The bacterial toxin RelE, an mRNA interferase from Pseudomonadota, poses a problem of mixed chemistry. Its mostly helical site sets leucines, a valine and two tyrosines among charged side chains, so a nanobody must cover greasy surface while accommodating the charges around it. All structures and outcomes here are computed predictions of the interface, with nothing measured experimentally.

RelE sequence: MTIYSLDIPEVVRDELYALDYSVAERFVKKLRKILHNPHVPKNKLRGLPNCYKIKLRDDGIRGVYQVHDQEITVLLIAVCKRDKSAVYETAKDRL

Starting nanobody: QVQLVESGGGLVQPGRSLRLSCAASGYTKSPYNMAWYRQAPGKQRELVASILVTVITNYADSVKGRFTISRDNGKNTVYLQMNSLKPEDTAVYYCNVDDSDYWGQGTQVTVSS

In silico complex, binder last:
Amino acid sequence: MTIYSLDIPEVVRDELYALDYSVAERFVKKLRKILHNPHVPKNKLRGLPNCYKIKLRDDGIRGVYQVHDQEITVLLIAVCKRDKSAVYETAKDRL
Amino acid sequence: QVQLVESGGGLVQPGRSLRLSCAASGYTKSPYNMAWYRQAPGKQRELVASILVTVITNYADSVKGRFTISRDNGKNTVYLQMNSLKPEDTAVYYCNVDDSDYWGQGTQVTVSS
């Protein structure tokens, strides 16, 4: 069973570190589950290659990640509190 | 002021184990990310292992399967369990928090027959 590596670019680390610690912890726990099976068809984003949404619904956190199967790596593209559309536009701009 | 204090280094024979500890103080929040780096003479400091919160770990290829990073939940102490040590692991080991510019004195690990 292959667990994907997580890659978090500096700009996304800033977004993650701006969350309250307990919120960030819950988000990272959900990321861990994703690293075991990152291809989740119901969450796949149209128009963004191999990108998926991740939500922490009780905290209003949304994120986008990209799966790189050859490198066995999940690239975290954006993390945003609040507006769903903002996180998708941010992810589009970073790809 | 942030202070990082590494400990647990020493002189050991190849194949043996060491456990490093690092305490971070003066940080205004709990660190989100804690990491171990090492620097051998004449080489650049390199990432050895990192742990995001207590959950997601990442390792340099050269130490995968031999080293384990861990930390206490919500605490500012990080550990590095180093098993099956090799001469190539000889270096000064440093911890780091949140990818910051703060560095301690480090702890020397020497693996020699």

Numbering is sequential along each chain and follows no antibody scheme. All mutations are in the nanobody, whose binding loops are CDR1, CDR2 and CDR3.

## Trimming position 56

What does Ile56 to Val do in CDR2?

The modelled interaction gets far weaker. Ile56 nestles against RelE's Leu6, Val28, Arg32 and Leu35, whereas the variant cannot be placed reliably. Valine, one carbon smaller, may underfill this patch.

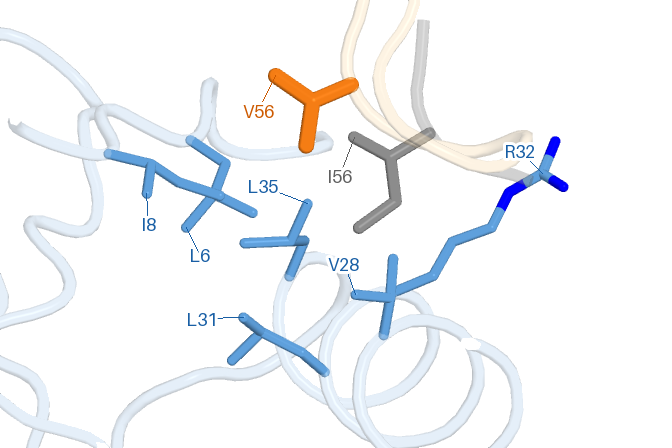
Ile56 to Val near RelE's Leu6, Val28, Arg32 and Leu35, with the old side chain gray, the new orange and target residues blue. Only one of the repeated predictions is pictured each time, with dashes for its possible hydrogen bonds; the description keeps to bonds found in a majority of the models.

## Positions 56 and 98

How does Ile56 to Leu fare alongside Asp98 to Ala in CDR3?

Predicted affinity decreases sharply. No dependable pose emerges. Leucine's different branching may fit poorly, or alanine may lose Asp98's contact with RelE's Tyr17; the pair leaves the cause open.

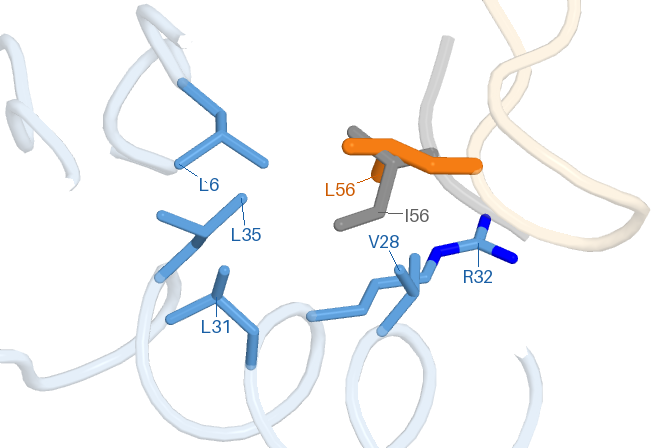
Ile56 to Leu near RelE's Leu6, Val28, Arg32 and Leu35.

## The charge at 99

What follows from Asp99 to Thr in CDR3?

It is predicted to impair binding severely. Asp99 forms a salt bridge with RelE's Arg13 and a hydrogen bond to its Tyr17. Neutral threonine cannot supply that charge pairing, which may explain the variant's uncertain placement.

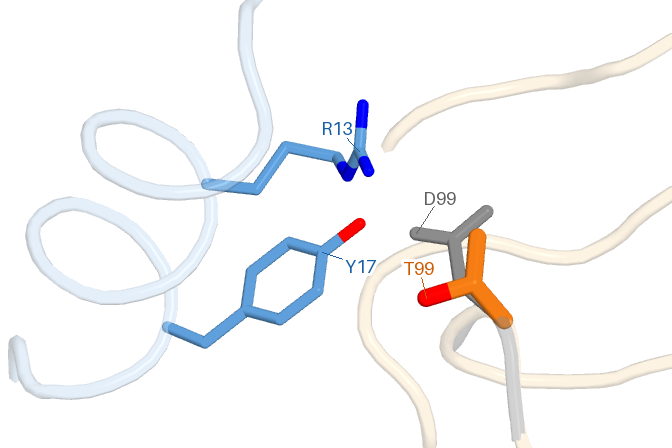
Asp99 to Thr, overlaid on the earlier pose, beside RelE's Arg13 and Tyr17.

## Lengthening position 30

Does Ser30 to Lys in CDR1 matter?

Predicted affinity increases, and this variant replaces the start as the working design. Both residues rest against RelE's Tyr21. Lysine's longer hydrocarbon stem may cover the ring better, though it gains no new partner.

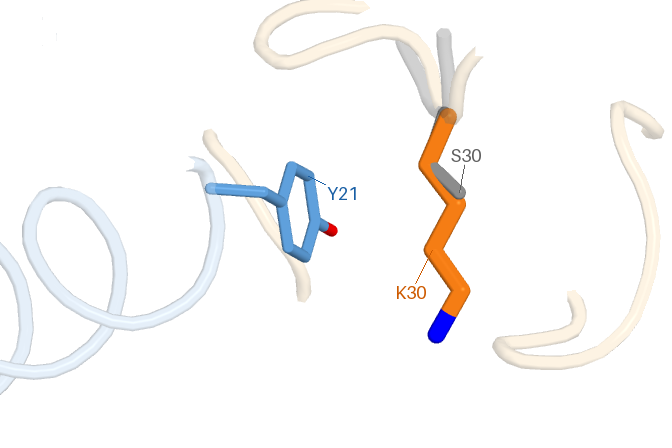
Ser30 to Lys beside RelE's Tyr21.

## Reversing a charge

What about the neighboring mutation, Lys29 to Glu?

It comes out behind in the prediction and is dropped. The nanobody's Lys29 only grazes RelE's Tyr17, and glutamate holds no consistent contact. So faint a contact hardly explains the loss, though charge may contribute.

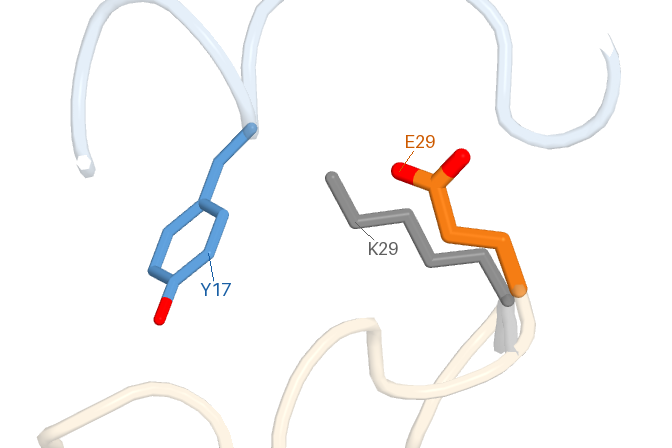
Lys29 to Glu near RelE's Tyr17.

## Two amides

What happens with Thr54 to Asn in CDR2 plus Asp98 to Asn?

The modelled interaction gets stronger, and both enter the working design. Position 54 shifts its light touch from RelE's Glu25 to Tyr21, while position 98 stays against RelE's Tyr17. The nanobody's Val55 gains a backbone hydrogen bond to RelE's Arg32. Neither mutation can be credited alone.

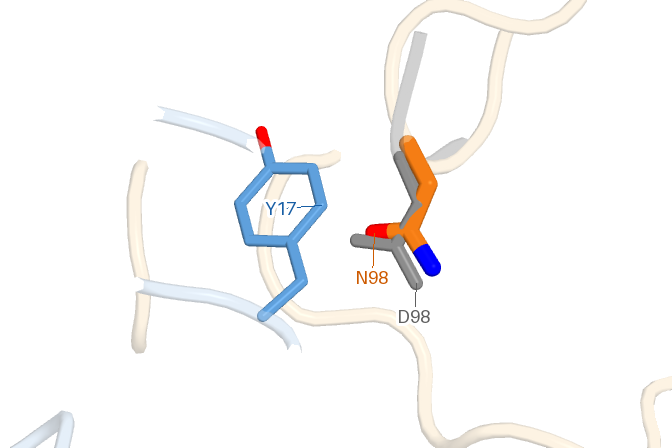
Asp98 to Asn beside RelE's Tyr17.

## Flexibility at 52

How does Leu52 to Met in CDR2 compare?

Predicted affinity is about unchanged, so leucine stays. Methionine trades RelE's Leu16 and Val28 for its Arg13 and Tyr17, while nanobody residues 32, 33 and 56 add contacts. These changes may offset one another.

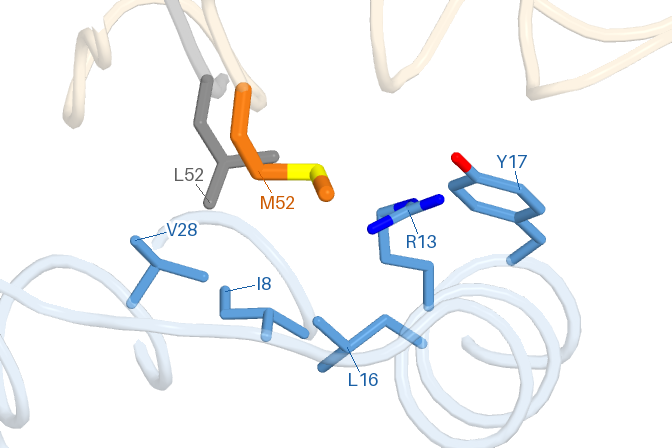
Leu52 to Met among RelE's Arg13, Leu16, Tyr17 and Val28.

## The ring at 32

What comes of Tyr32 to Ile in CDR1?

It is predicted to improve binding and joins the working design. Isoleucine gives up hydrogen bonds to the backbone of RelE's Tyr17 and Leu19 but still contacts its Tyr17, Tyr21 and Ala24. The nanobody's Lys29 now hydrogen-bonds to the backbone of RelE's Ala18 and Leu19, and nanobody Asn33 meets RelE's Tyr17. The smaller side chain may let the loop settle closer.

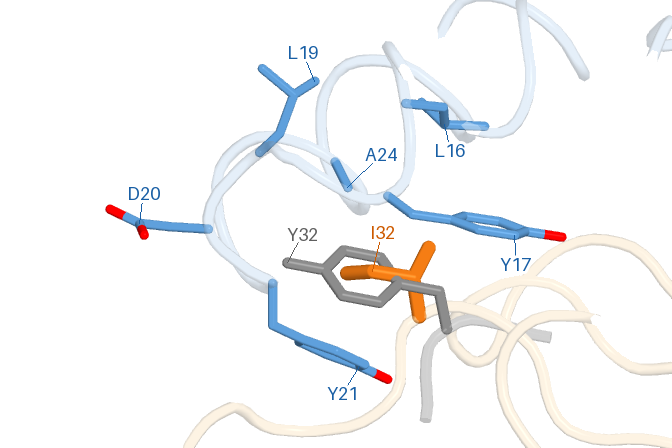
Tyr32 to Ile among RelE's Tyr17, Leu19, Tyr21 and Ala24.

## Positions 32 and 53

What if Ile32 to Tyr accompanies Val53 to Glu in CDR2?

The variant falls far behind in the prediction. Its placement is unresolved, whereas Val53 lies against RelE's Tyr21, Ala24, Glu25 and Val28. An otherwise identical design accommodates Tyr32, so glutamate is the likelier cause, perhaps through repulsion from RelE's Glu25.

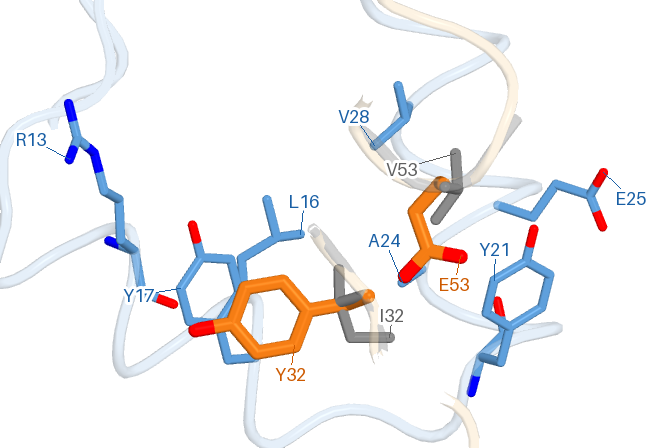
Val53 to Glu and Ile32 to Tyr, overlaid on the earlier pose, near RelE's Tyr17, Tyr21 and Glu25.

## Shrinking position 53

Does Val53 to Ala shift the balance?

The modelled interaction holds about level, and valine remains. Alanine still reaches RelE's Tyr21, Glu25 and Val28, though not Ala24. Its backbone hydrogen bond to that tyrosine may compensate for one lost by the nanobody's Asn54.

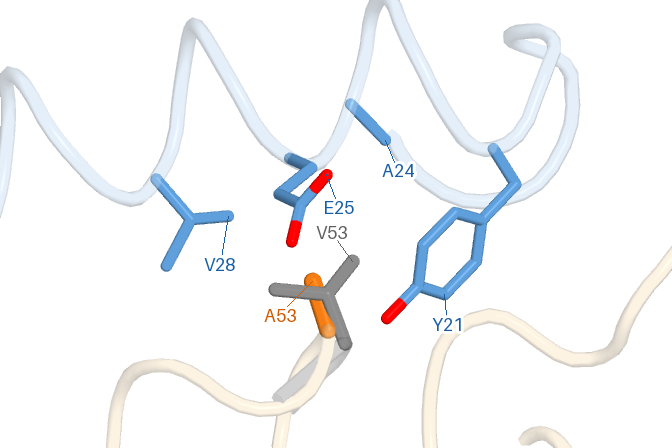
Val53 to Ala near RelE's Tyr21, Ala24, Glu25 and Val28.

## A ring at 53

And Val53 to His?

Predicted affinity decreases. Histidine hydrogen-bonds to the backbone of RelE's Tyr21 but leaves its Val28. The nanobody's Asn54 and Val55 lose their backbone hydrogen bonds to RelE's Tyr21 and Arg32, suggesting that the ring displaces the loop, although Ile56 gains contact with RelE's Leu31.

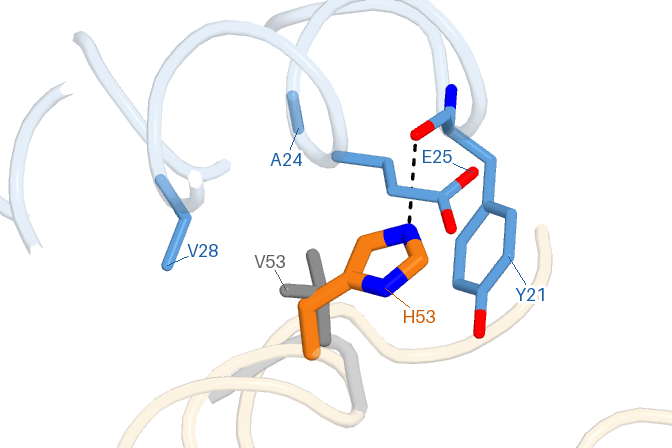
Val53 to His near RelE's Tyr21, Ala24, Glu25 and Val28.

## Positions 52 and 99

How do Leu52 to Asn and Asp99 to Ala fare together?

They are predicted to impair binding greatly. No trustworthy pose remains. The pair removes both a hydrophobic partner for RelE's Leu16 and Val28 and the charge facing its Arg13, and either loss could be responsible.

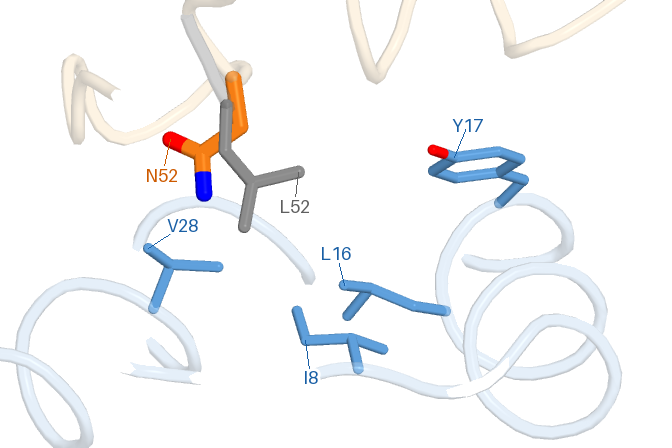
Leu52 to Asn, overlaid on the earlier pose, near RelE's Leu16 and Val28.

## A hydroxyl at 54

What does Asn54 to Ser change?

The prediction is roughly a tie, so asparagine stays. Serine keeps the backbone hydrogen bond to RelE's Tyr21 and adds another bond to it. An extra hydrogen bond may bring little when it replaces one to water.

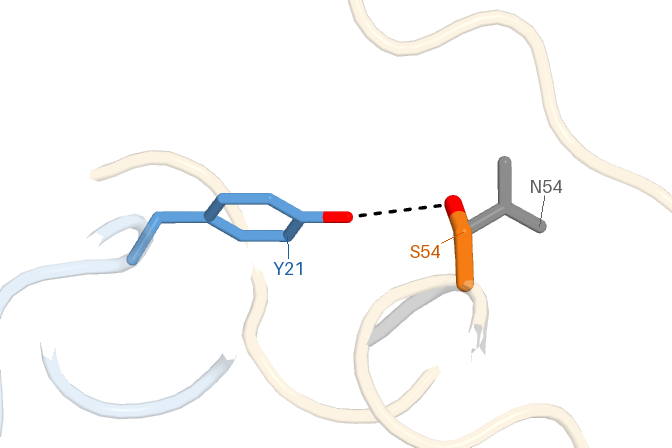
Asn54 to Ser beside RelE's Tyr21.

## A charge at 56

Where does Ile56 to Lys lead?

The modelled interaction becomes much weaker. In the working design Ile56 contacts RelE's Val28 and Arg32, while the variant has no convincing placement. A positive charge probably suits neither the valine nor the arginine.

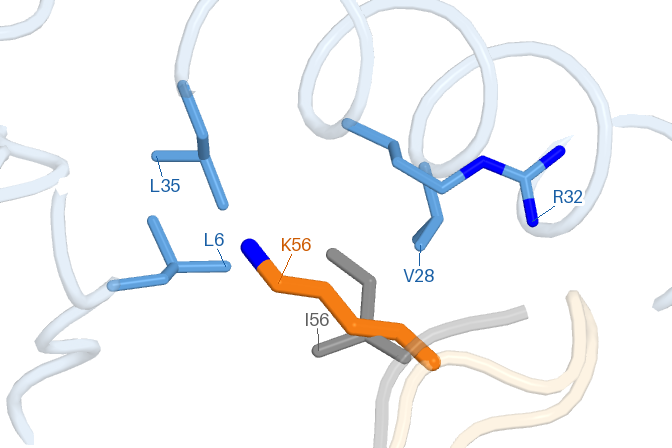
Ile56 to Lys, overlaid on the earlier pose, near RelE's Val28 and Arg32.

## Proline at 30

What is the effect of Lys30 to Pro?

Predicted affinity hardly moves, and lysine is retained. Proline also lies against RelE's Tyr21, which gains packing and a hydrogen bond from the nanobody's framework Asn73. A positive charge therefore seems dispensable here.

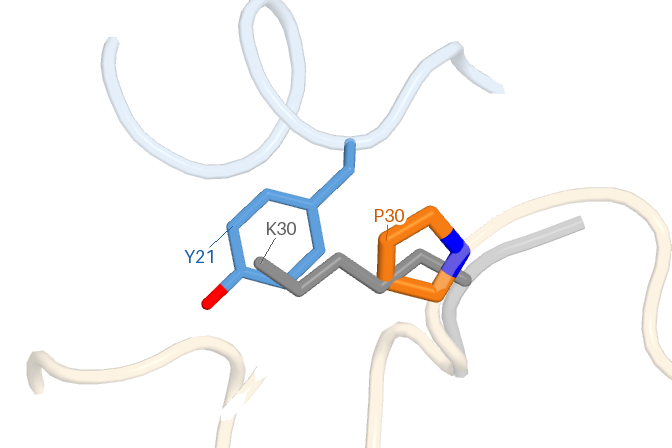
Lys30 to Pro beside RelE's Tyr21.

## Positions 32 and 52

What results from Ile32 to Leu with Leu52 to Ala?

Predicted affinity drops steeply. The complex cannot be modelled with confidence. Alanine may be too short for RelE's Leu16 and Val28, but leucine might also fit badly against its Tyr17, Tyr21 and Ala24.

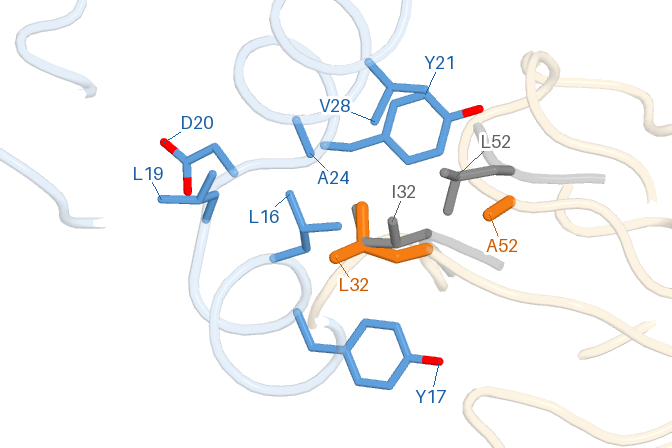
Ile32 to Leu and Leu52 to Ala near RelE's Leu16, Tyr17, Tyr21 and Val28.

## Glycine at 33

Does Asn33 to Gly in CDR1 make a difference?

The variant comes out about even in the prediction and is not adopted. Glycine only brushes RelE's Tyr17, where asparagine sits snugly, and the nanobody's Leu52 loses contact with RelE's Leu16. Neither contact appears essential.

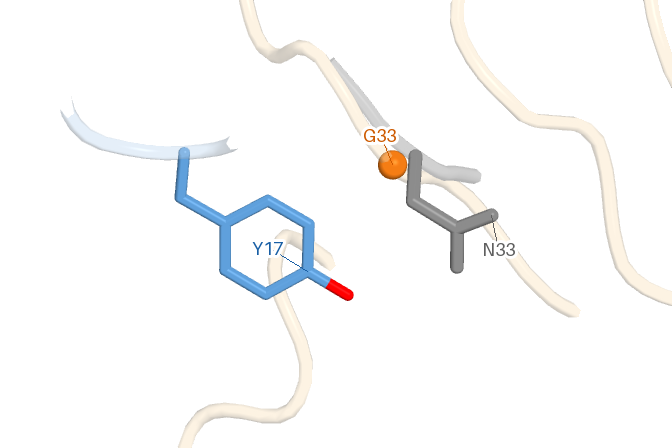
Asn33 to Gly beside RelE's Tyr17.

## Valine and asparagine

How does Ile32 to Val combine with Leu52 to Asn?

It lands far behind in the prediction. The pose is again uncertain. Both variants carrying Asn52 fare badly, suggesting that a polar amide is ill suited to RelE's Leu16 and Val28, but neither isolates that mutation.

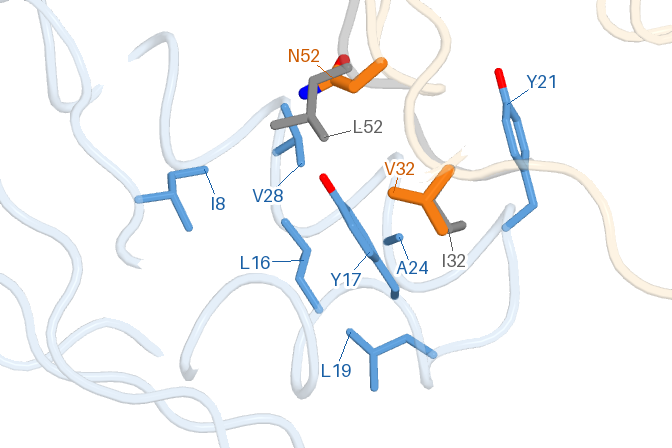
Ile32 to Val and Leu52 to Asn, overlaid on the earlier pose, near RelE's Leu16, Tyr21 and Val28.

## What the predictions favor

Which design is best overall?

The working design, carrying Ser30 to Lys, Tyr32 to Ile, Thr54 to Asn and Asp98 to Asn, comes out far ahead of the start in the prediction, with a confidently modelled interface.

Its sequence: QVQLVESGGGLVQPGRSLRLSCAASGYTKKPINMAWYRQAPGKQRELVASILVNVITNYADSVKGRFTISRDNGKNTVYLQMNSLKPEDTAVYYCNVNDSDYWGQGTQVTVSS

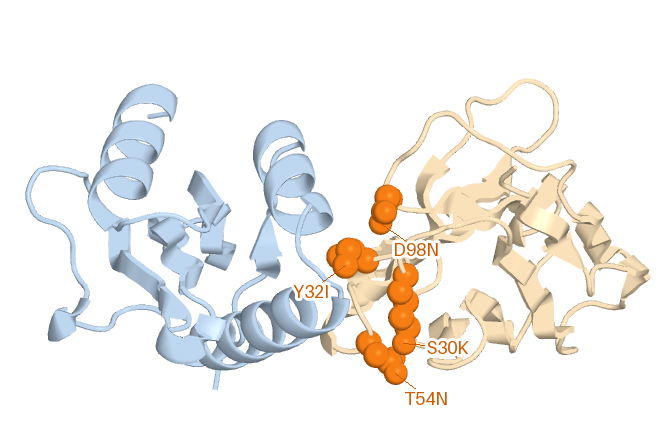
The final complex, with RelE pale blue, the nanobody pale orange and side chains that differ from the start as orange spheres.

What does RelE want from a binder?

The predictions favor a hydrophobic CDR2 around RelE's Val28: isoleucine at 56, leucine or methionine at 52, and small valine or alanine at 53, flanked by backbone hydrogen bonds from 54 and 55. In CDR1 they favor isoleucine over tyrosine at 32, against RelE's Tyr17 and Tyr21, along with lysine at 29 and lysine or proline at 30. In CDR3 they favor aspartate at 99, paired with RelE's Arg13, while 98 needs no charge. Positions 33 and 54 allow some latitude.

They disfavor shortening or charging position 56, placing an acid or a bulky ring at 53, reversing the charge at 29 and removing the carboxylate at 99. Small or polar residues at 52 also look risky, though that evidence comes only from paired mutations.